Sequence variants of a nanobody against a Streptomyces tetratricopeptide repeat protein

The target was a tetratricopeptide repeat protein from Streptomyces, possibly a single domain of a longer chain. Proteins of this family are built from repeated pairs of helices that commonly serve as docking surfaces for other proteins. The binder was a nanobody of 122 residues. All structures and binding outcomes below were computed from predicted interfaces; none has been measured.

Target sequence: MLSRHNLASALARQGEHAEAARLLQQALDDHARVLGVTHPHTLASRDSLGLALDAMGEHAEAVRLHRQTLDDRIRVLGSNHPATSTSRHILASALARMGEREEAVRLATTDPR
Starting nanobody, the first reference: QVQLQESGGGLVQAGGSLRLSCAVSGSIVSSYQMDWYRQAPGKQRELVASLDTDGGTLYADSVKGRFTITRDNAKNTVYLQMNSLKPEDTAVYYCHAINLEAYGEYGPEHYWGQGTQVTVSS

Modelled complex:
Amino acid sequence: MLSRHNLASALARQGEHAEAARLLQQALDDHARVLGVTHPHTLASRDSLGLALDAMGEHAEAVRLHRQTLDDRIRVLGSNHPATSTSRHILASALARMGEREEAVRLATTDPR
Amino acid sequence: QVQLQESGGGLVQAGGSLRLSCAVSGSIVSSYQMDWYRQAPGKQRELVASLDTDGGTLYADSVKGRFTITRDNAKNTVYLQMNSLKPEDTAVYYCHAINLEAYGEYGPEHYWGQGTQVTVSS
Repeated sequence: MLSRHNLASALARQGEHAEAARLLQQALDDHARVLGVTHPHTLASRDSLGLALDAMGEHAEAVRLHRQTLDDRIRVLGSNHPATSTSRHILASALARMGEREEAVRLATTDPR
Repeated sequence: QVQLQESGGGLVQAGGSLRLSCAVSGSIVSSYQMDWYRQAPGKQRELVASLDTDGGTLYADSVKGRFTITRDNAKNTVYLQMNSLKPEDTAVYYCHAINLEAYGEYGPEHYWGQGTQVTVSS
């Protein structure tokens, strides 16, 4: 499961975001089926897919996935967990790239830690 | 291991200028979205400026036009140039780094510095 993430990371660093997104979509689907929809590896795959989509210019879909992951991490891990904080920063970055500057700043400002 | 070290804070008169530095060790600064946050006493930590890997910037409205975030890859360092400082800018300033292309078990890696105090007197 993590080997597809490592390959997708390498593809992303080479600028091959569409191939990275395809691998991450496969990993997400497999993790959700095998491990469950809120398993840490499933959530990491969803975040990673959103990052790859954002790099491809699919900003709205990236934001949607990152919101879902943030909501799930708040519910499962709590607002103060490091992974939840990471999700907030990722979502804020994606919103900024969409031109939603006010929401991006508000989201990042509400990080309690 | 990746570490962030802020410097350049201090006491300055209102209207003055400071430049904060964030030196990155253990990795290459250009691999990260680099952010500056600040936290005033009794307040939540808030985003001040962000610089993504492609050079895109984002600024809080309260600092727009006065603050500038930049990166020097040769020195592996990010800067925050703060001009026209106001007492309301008094806070501890934190450097933050996040790698949006390192997909790990818990999402992308990120790091915080220890902070540097900025105090603006009237």

Residues were numbered sequentially along each chain as shown, not by an antibody scheme. The modelled site lay mostly on the target's helices. It combined small and greasy residues (A8, A12, L24, L51, I90, V105, A108) with histidines (H5, H41, H89), polar S9, S48, T86 and S93, and the basic R97 and R101. In the starting complex, binder Y103, in CDR3, packed among target A8, S9, A12, L24, S48 and L51. Nearby, binder L100 packed on L51, and I98 and H96 on H89. Binder H110 hydrogen-bonded to T86, Q33 in CDR1 hydrogen-bonded to S93, and L58 in CDR2 packed on R101 and V105.

The first variant carried I98A, G104A and Y106I, all in CDR3. Judged against the reference, its predicted hold on the target was looser, and the reference was kept. Binder I98 had packed on target H89 and I90, while G104 and Y106 only grazed the surface near A44. The variant gave no pose reliable enough to read new contacts. Trimming I98 to alanine probably cost greasy surface, but the three mutations were not separated.

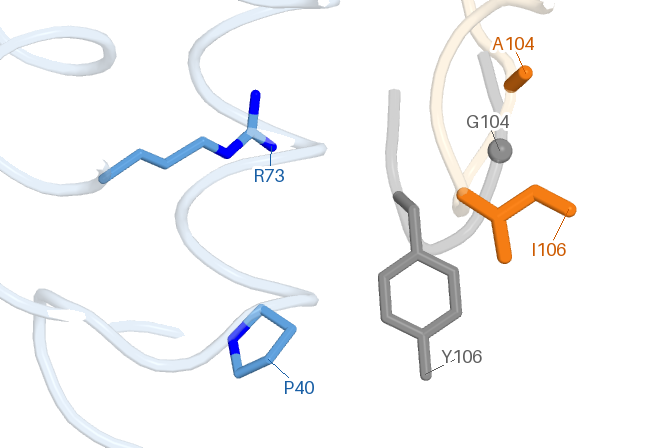
Close-up of G104A and Y106I, with the old side chains gray, the new ones orange, and target residues P40 and R73 blue. Only one of the repeated predictions is pictured each time, with dashes for its possible hydrogen bonds; a bond that most other predictions lack is treated as absent in the text.

The next variant combined L100R, Y103A and G107A, again in CDR3. The predicted consequence for complex formation was a loss, and the reference stayed. L100 had packed on target L51, and Y103 had filled the pocket around A8, A12 and L24; G107 had made only slight contact with A44. No trustworthy pose emerged. Replacing a large aromatic ring with a methyl group likely emptied much of that pocket, although L100R may have contributed too.

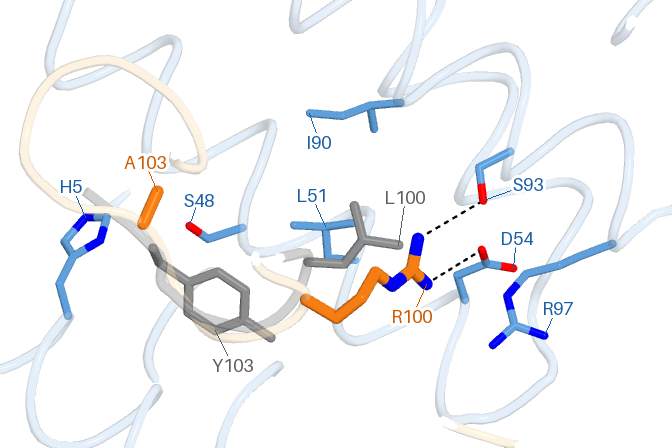
Close-up of Y103A and L100R, with target residues H5, S48, L51, D54, I90, S93 and R97.

L58R changed a single CDR2 residue. Against the reference, it was predicted to leave the binder a poorer one, and it was not carried forward. L58 had packed on target R101 and V105; with arginine there, the model offered no dependable pose. The likely reason is that a charged side chain replaced a greasy one where greasy packing was needed.

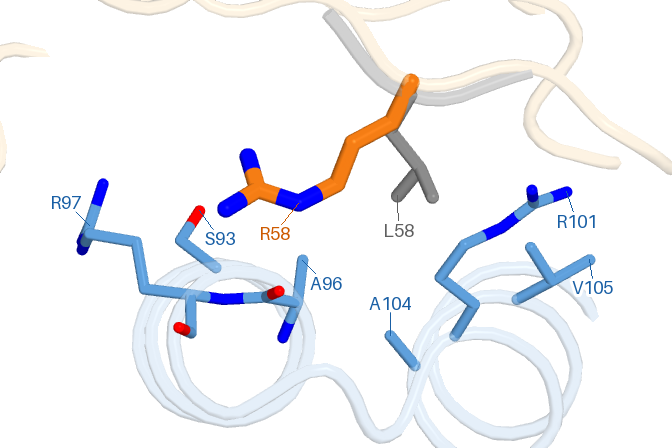
Close-up of L58R, the variant laid onto the earlier design's pose, with target residues S93, A96, R97, R101, A104 and V105.

D54H in CDR2 was then joined by G104P and H110Q in CDR3. As a variant of the reference, this was predicted to be a stronger binder of the target, and it became the new reference. Neither D54 nor H54 held a steady contact. P104 lightly touched target H5 and S48, and Q110 kept the hydrogen bond to T86 without the packing. Elsewhere, the backbone of Y103 gained a hydrogen bond to H5, and E105 packed on H5. The contacts do not show which mutation mattered most.

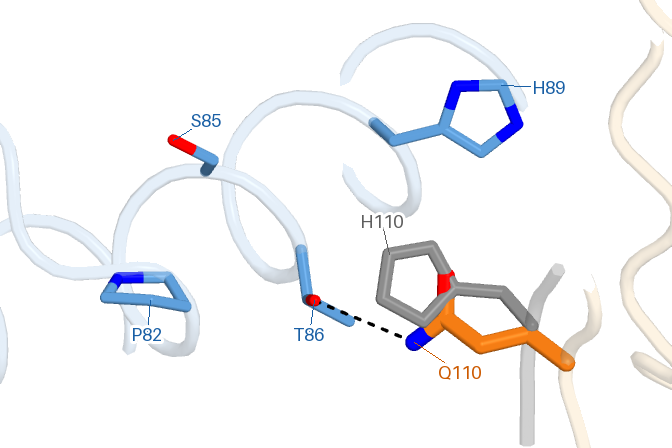
Close-up of H110Q, with target residues P82, S85, T86 and H89.

H96R, I98H and Q110H followed together, the last restoring an earlier residue. The variant's predicted hold on the target was far looser than the reference's, so all three were dropped. H96 had packed on target H89, which I98 also touched lightly, and Q110 had hydrogen-bonded to T86. No pose could be relied on afterwards. Exchanging greasy I98 for a polar side chain may have hurt, but the loss cannot be assigned to one position.

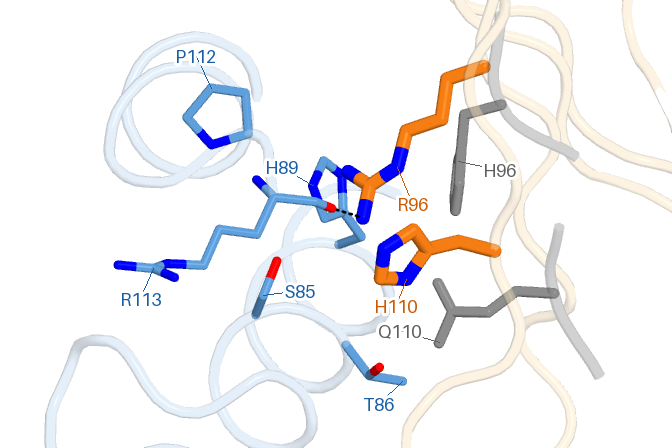
Close-up of H96R and Q110H, with target residues S85, T86, H89, P112 and R113.

Another variant carried Q33F in CDR1 with L58T and Y59K in CDR2. Its predicted consequence for complex formation was a large loss, and the reference was unchanged. Q33 had hydrogen-bonded to target S93, L58 had packed on R101 and V105, and Y59 had brushed V105. The model placed none of the replacements with confidence. Threonine is smaller and more polar than leucine, which probably weakened the packing at position 58, though the other two mutations remain possible causes.

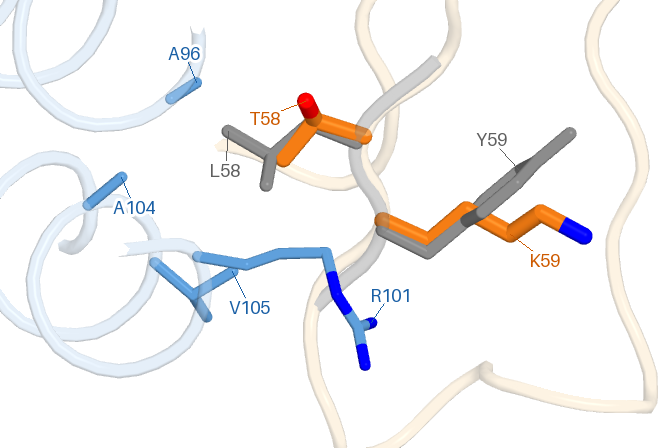
Close-up of L58T and Y59K, the variant laid onto the earlier design's pose, with target residues A96, R101, A104 and V105.

Q33L was made alone. Against the reference, it was predicted to leave the binder essentially unchanged, and it was not adopted. The hydrogen bond from Q33 to target S93 gave way to packing of L33 on the same serine. The backbone of P104 gained a hydrogen bond to H5, while L100 lost its packing on L51 and Y106 its packing on H41. These shifts may have offset one another.

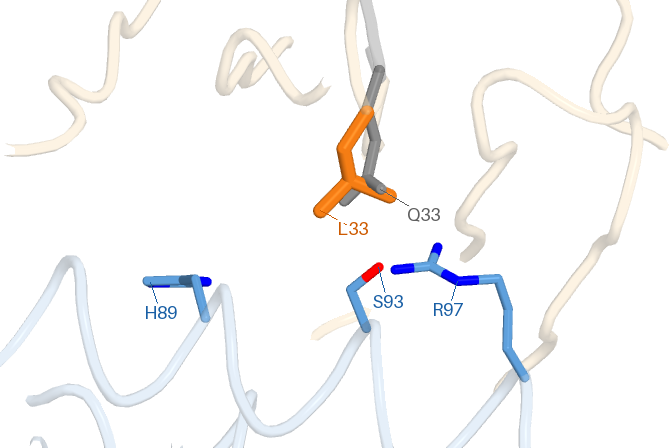
Close-up of Q33L, with target residues H89, S93 and R97.

D35E lengthened an acidic side chain in CDR1 by one carbon. As a variant of the reference, it was predicted to be a weaker binder of the target, and D35 was retained. D35 had no steady target contact, whereas E35 grazed H89, and binder E105 gained packing on target L2. Nothing in these contacts explains the loss.

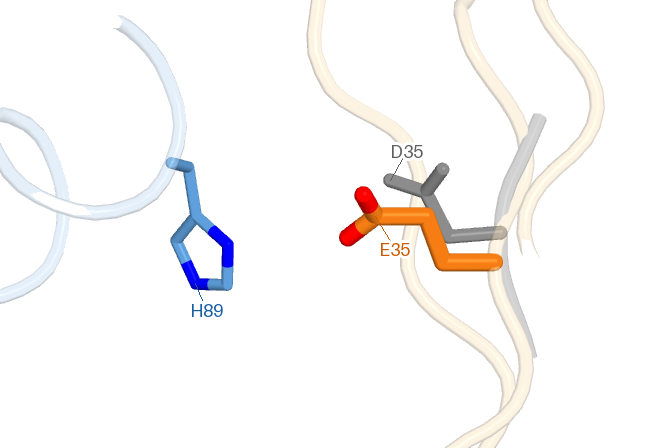
Close-up of D35E, with target residue H89.

L100I exchanged one greasy CDR3 side chain for another of equal size but different branching. Its predicted hold on the target was looser than the reference's, so L100 stayed. I100 still packed on target L51. Around it, Q33 gained a hydrogen bond to R97 and E105 moved its packing from H5 to L2, while Y106 lost its packing on H41. The altered shape may have disturbed its neighbors, since greasiness itself was preserved.

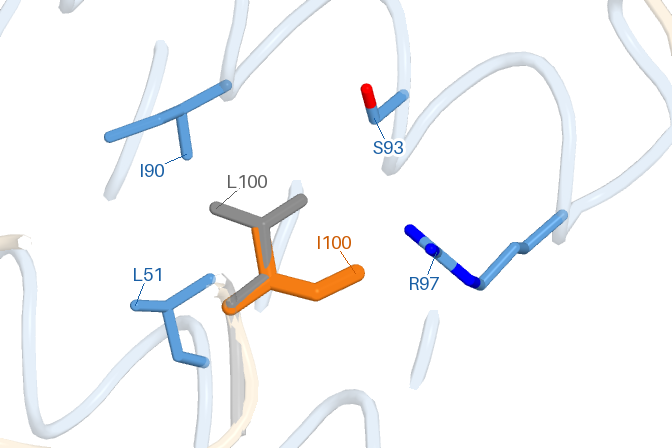
Close-up of L100I, with target residues L51, I90, S93 and R97.

P104L replaced the proline with a larger, greasy side chain. The predicted consequence for complex formation was a loss, and P104 was kept. L104 still only skimmed the target, near H5, A44 and S48, so its extra bulk gained little. The backbone of Y103 lost its hydrogen bond to H5, which may be part of the reason.

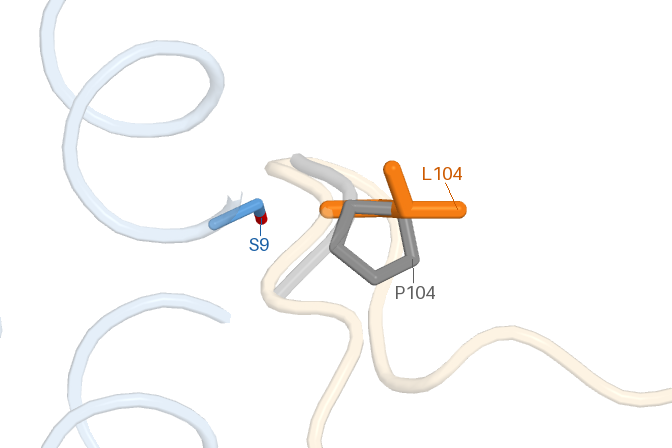
Close-up of P104L, with target residue S9.

Q33D put a shorter, acidic side chain in CDR1. Against the reference, it was predicted to leave the binder a better one, and D33 entered the new reference. The hydrogen bond from Q33 to target S93 disappeared, and D33 touched H89 and S93 only lightly. L100 gained packing on I90, but Y37 lost its packing on H89. The contacts alone do not account for the gain; a shorter polar side chain may simply have fitted better here.

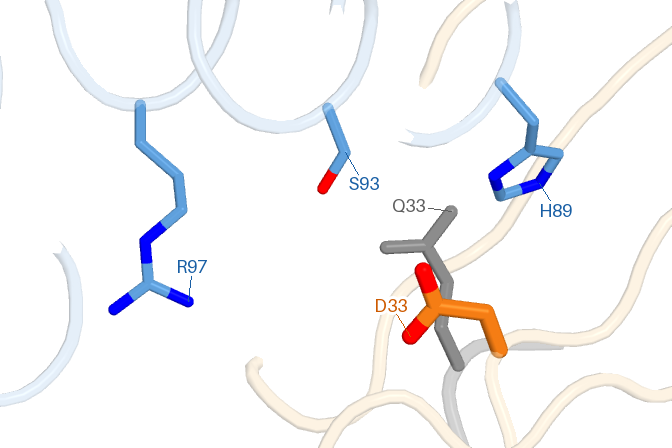
Close-up of Q33D, with target residues H89, S93 and R97.

D33N was next combined with Y106G and E109K in CDR3. As a variant of the reference, this was predicted to be a far stronger binder of the target, and all three mutations were carried forward. N33 hydrogen-bonded to target S93. Y106 had packed on H41, whereas G106 merely brushed A44, and position 109 had no steady contact either way. In the framework, Y37 regained packing on H89 and its side chain hydrogen-bonded to the backbone of A108, while L47 packed on V105. The T57 backbone bond to R101 and the L100 packing on I90 were lost. Uncharged, polar N33 plausibly suited S93, but the share owed to each mutation is unknown.

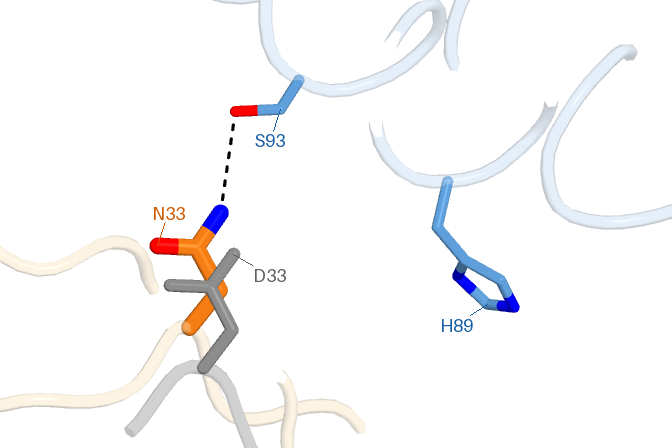
Close-up of D33N, with target residues H89 and S93.

H54W and Y59V in CDR2 were paired with Y103S in CDR3. The variant's predicted hold on the target was far looser than the reference's, and the reference stood. The whole pose shifted. H54 had packed on target R97, but W54 packed on A12 and L51 instead. V59 lost the slight contact with V105, and S103 made no steady contact where Y103 had filled its pocket. Q44 and S50 found new partners, but N33 lost S93. Removing the large aromatic side chain at 103 probably contributed, alongside the two CDR2 mutations.

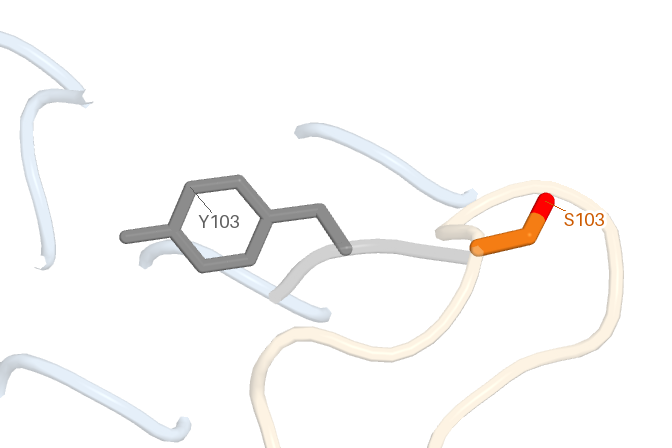
Close-up of Y103S, the old binder laid onto the new pose, with no target residue close enough to be drawn.

L58V, L100R and Y103F were then made together. The predicted consequence for complex formation was a loss, and none was kept. V58 still packed on target A96 and R101 but no longer reached A104 and V105. R100 formed a salt bridge with target D54 and a hydrogen bond to S93, yet its charge sat close to that of R97. F103 kept every listed contact of Y103, including the backbone hydrogen bonds to H5 and S9. The smaller side chain at 58 may have cost packing, but the mutations were not isolated.

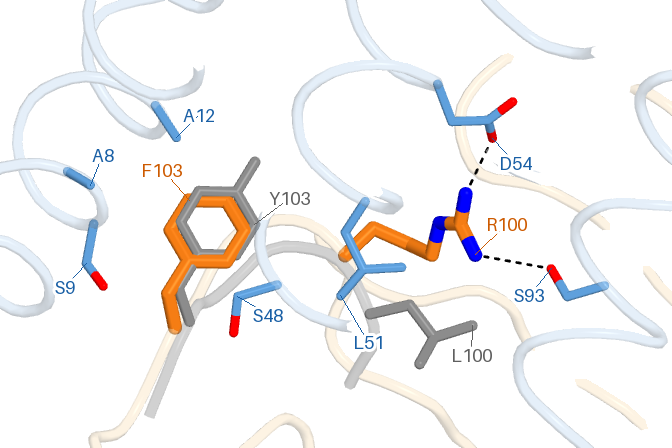
Close-up of Y103F and L100R, with target residues A8, S9, A12, S48, L51, D54 and S93.

A further CDR3 variant held L100H, Y103S and P104I. Against the reference, it was predicted to leave the binder a far poorer one, and the reference remained. H100 still packed on target L51, and I104 gained packing on L2, H5 and H41. E101 also formed a salt bridge with R13. S103, however, only skimmed H5 and A44. These gains evidently did not make up for the whole change, in which the lost aromatic bulk at 103 was probably one factor.

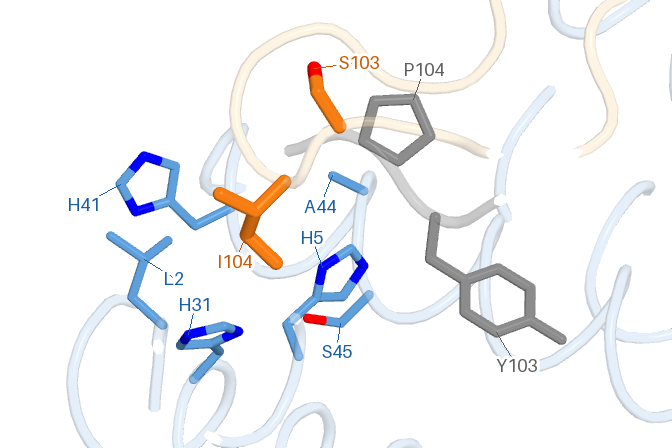
Close-up of Y103S and P104I, the old binder laid onto the new pose, with target residues L2, H5, H31, H41, A44 and S45.

N33Q, H54D and G106Y returned three positions to earlier residues. As a variant of the reference, this was predicted to be a weaker binder of the target, so N33, H54 and G106 were retained. Q33 kept the hydrogen bond to S93, and binder D54 exchanged packing on target R97 for a salt bridge. Y106 touched A44 no more firmly than glycine had. Y37 lost packing on H89, and L58 on A96. Those losses may matter, but no single mutation can be blamed.

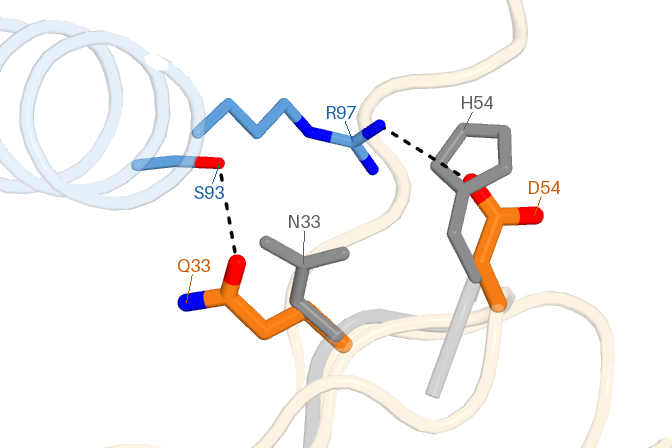
Close-up of N33Q and H54D, with target residues S93 and R97.

Q110E swapped a neutral amide for a negative charge in CDR3. The variant's predicted hold on the target was looser than the reference's, and Q110 was kept. Q110 had hydrogen-bonded to target S85, T86 and H89 and packed on H89; E110 retained only the bond to T86. L58 also lost packing on A96, and P108 on T86. The added charge probably suited this polar patch less well.

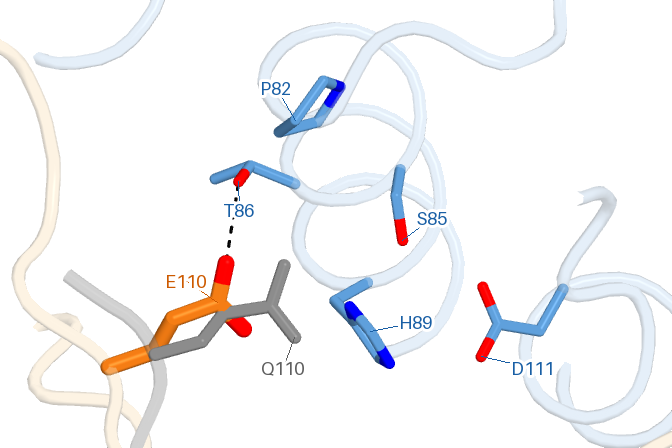
Close-up of Q110E, with target residues P82, S85, T86, H89 and D111.

Y59D in CDR2 was joined by L100I and P108L in CDR3. The predicted consequence for complex formation was a large loss, and the reference was left as it was. D59 gained a salt bridge and a backbone hydrogen bond to target R101. I100 packed on L51 and I90, and L108 kept the contacts of P108 with T86 and I90. Against this, Y103 lost its backbone bond to H5 and Q110 its bond to T86. The listed contacts do not explain so large a drop.

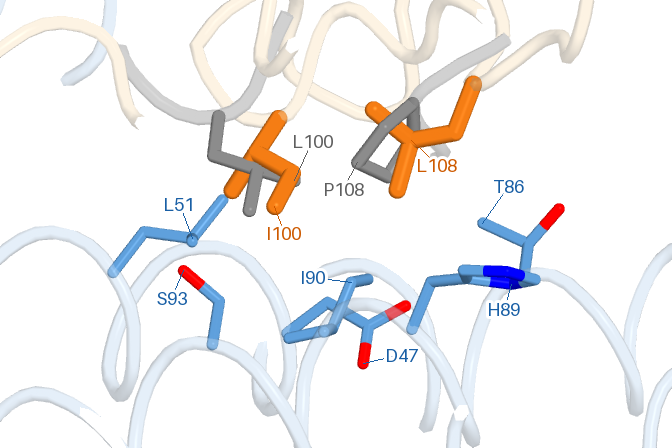
Close-up of P108L and L100I, with target residues D47, L51, T86, H89, I90 and S93.

L58D again changed only the CDR2 leucine. Against the reference, it was predicted to leave the binder a far poorer one, and L58 stayed. In the reference, L58 packed on target A96, R101, A104 and V105; with aspartate, no pose was convincing. Although the acid could in principle attract R101, the loss of greasy packing probably weighed more.

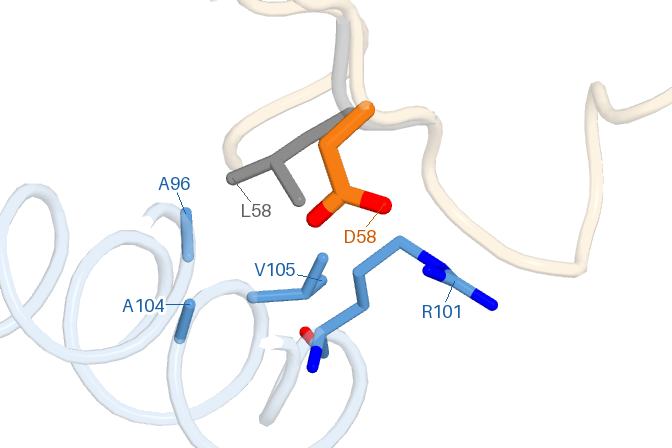
Close-up of L58D, the variant laid onto the earlier design's pose, with target residues A96, R101, A104 and V105.

The best design overall was therefore the reference set by D33N, Y106G and E109K. It differed from the starting nanobody by Q33N, D54H, G104P, Y106G, E109K and H110Q, and was predicted to bind far better.

Final sequence: QVQLQESGGGLVQAGGSLRLSCAVSGSIVSSYNMDWYRQAPGKQRELVASLDTHGGTLYADSVKGRFTITRDNAKNTVYLQMNSLKPEDTAVYYCHAINLEAYPEGGPKQYWGQGTQVTVSS

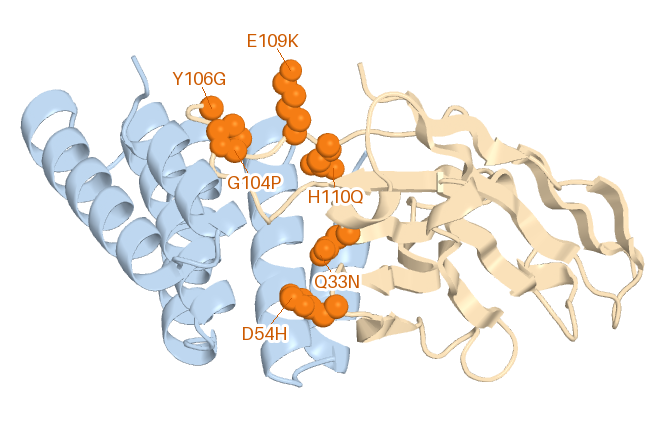
The whole final complex, with the target pale blue, the binder pale orange, and the side chains that differ from the start shown as orange spheres.

Taken together, the predictions favor a binder that lays greasy and aromatic side chains on the target's helices and adds a few neutral polar contacts around them. The clearest requirement was at binder position 58, over target A96, R101, A104 and V105: leucine was favored, and both arginine and aspartate failed there as single mutations. At position 100, over L51, leucine was preferred even to isoleucine. At position 103, a large aromatic side chain appeared important for the pocket around A8, A12, L24 and L51. Alanine and serine occurred only in losing combinations, and phenylalanine, which kept the contacts, was never tried alone.

Near S93, position 33 favored a short polar side chain: aspartate improved on glutamine by itself, and asparagine arrived with a further large gain, though in company. Near S85, T86 and H89, position 110 favored neutral glutamine over glutamate. Proline was preferred to leucine at 104, and aspartate to glutamate at 35, the latter without a visible cause. The benefits of H54, G106 and K109 remain unresolved, because those mutations were never separated from others. The predictions advise against charge at position 58, against small side chains at 103, and against counting on a new salt bridge to repay lost packing, since variants that gained one at positions 54, 59, 100 or 101 still fell behind, always alongside other changes.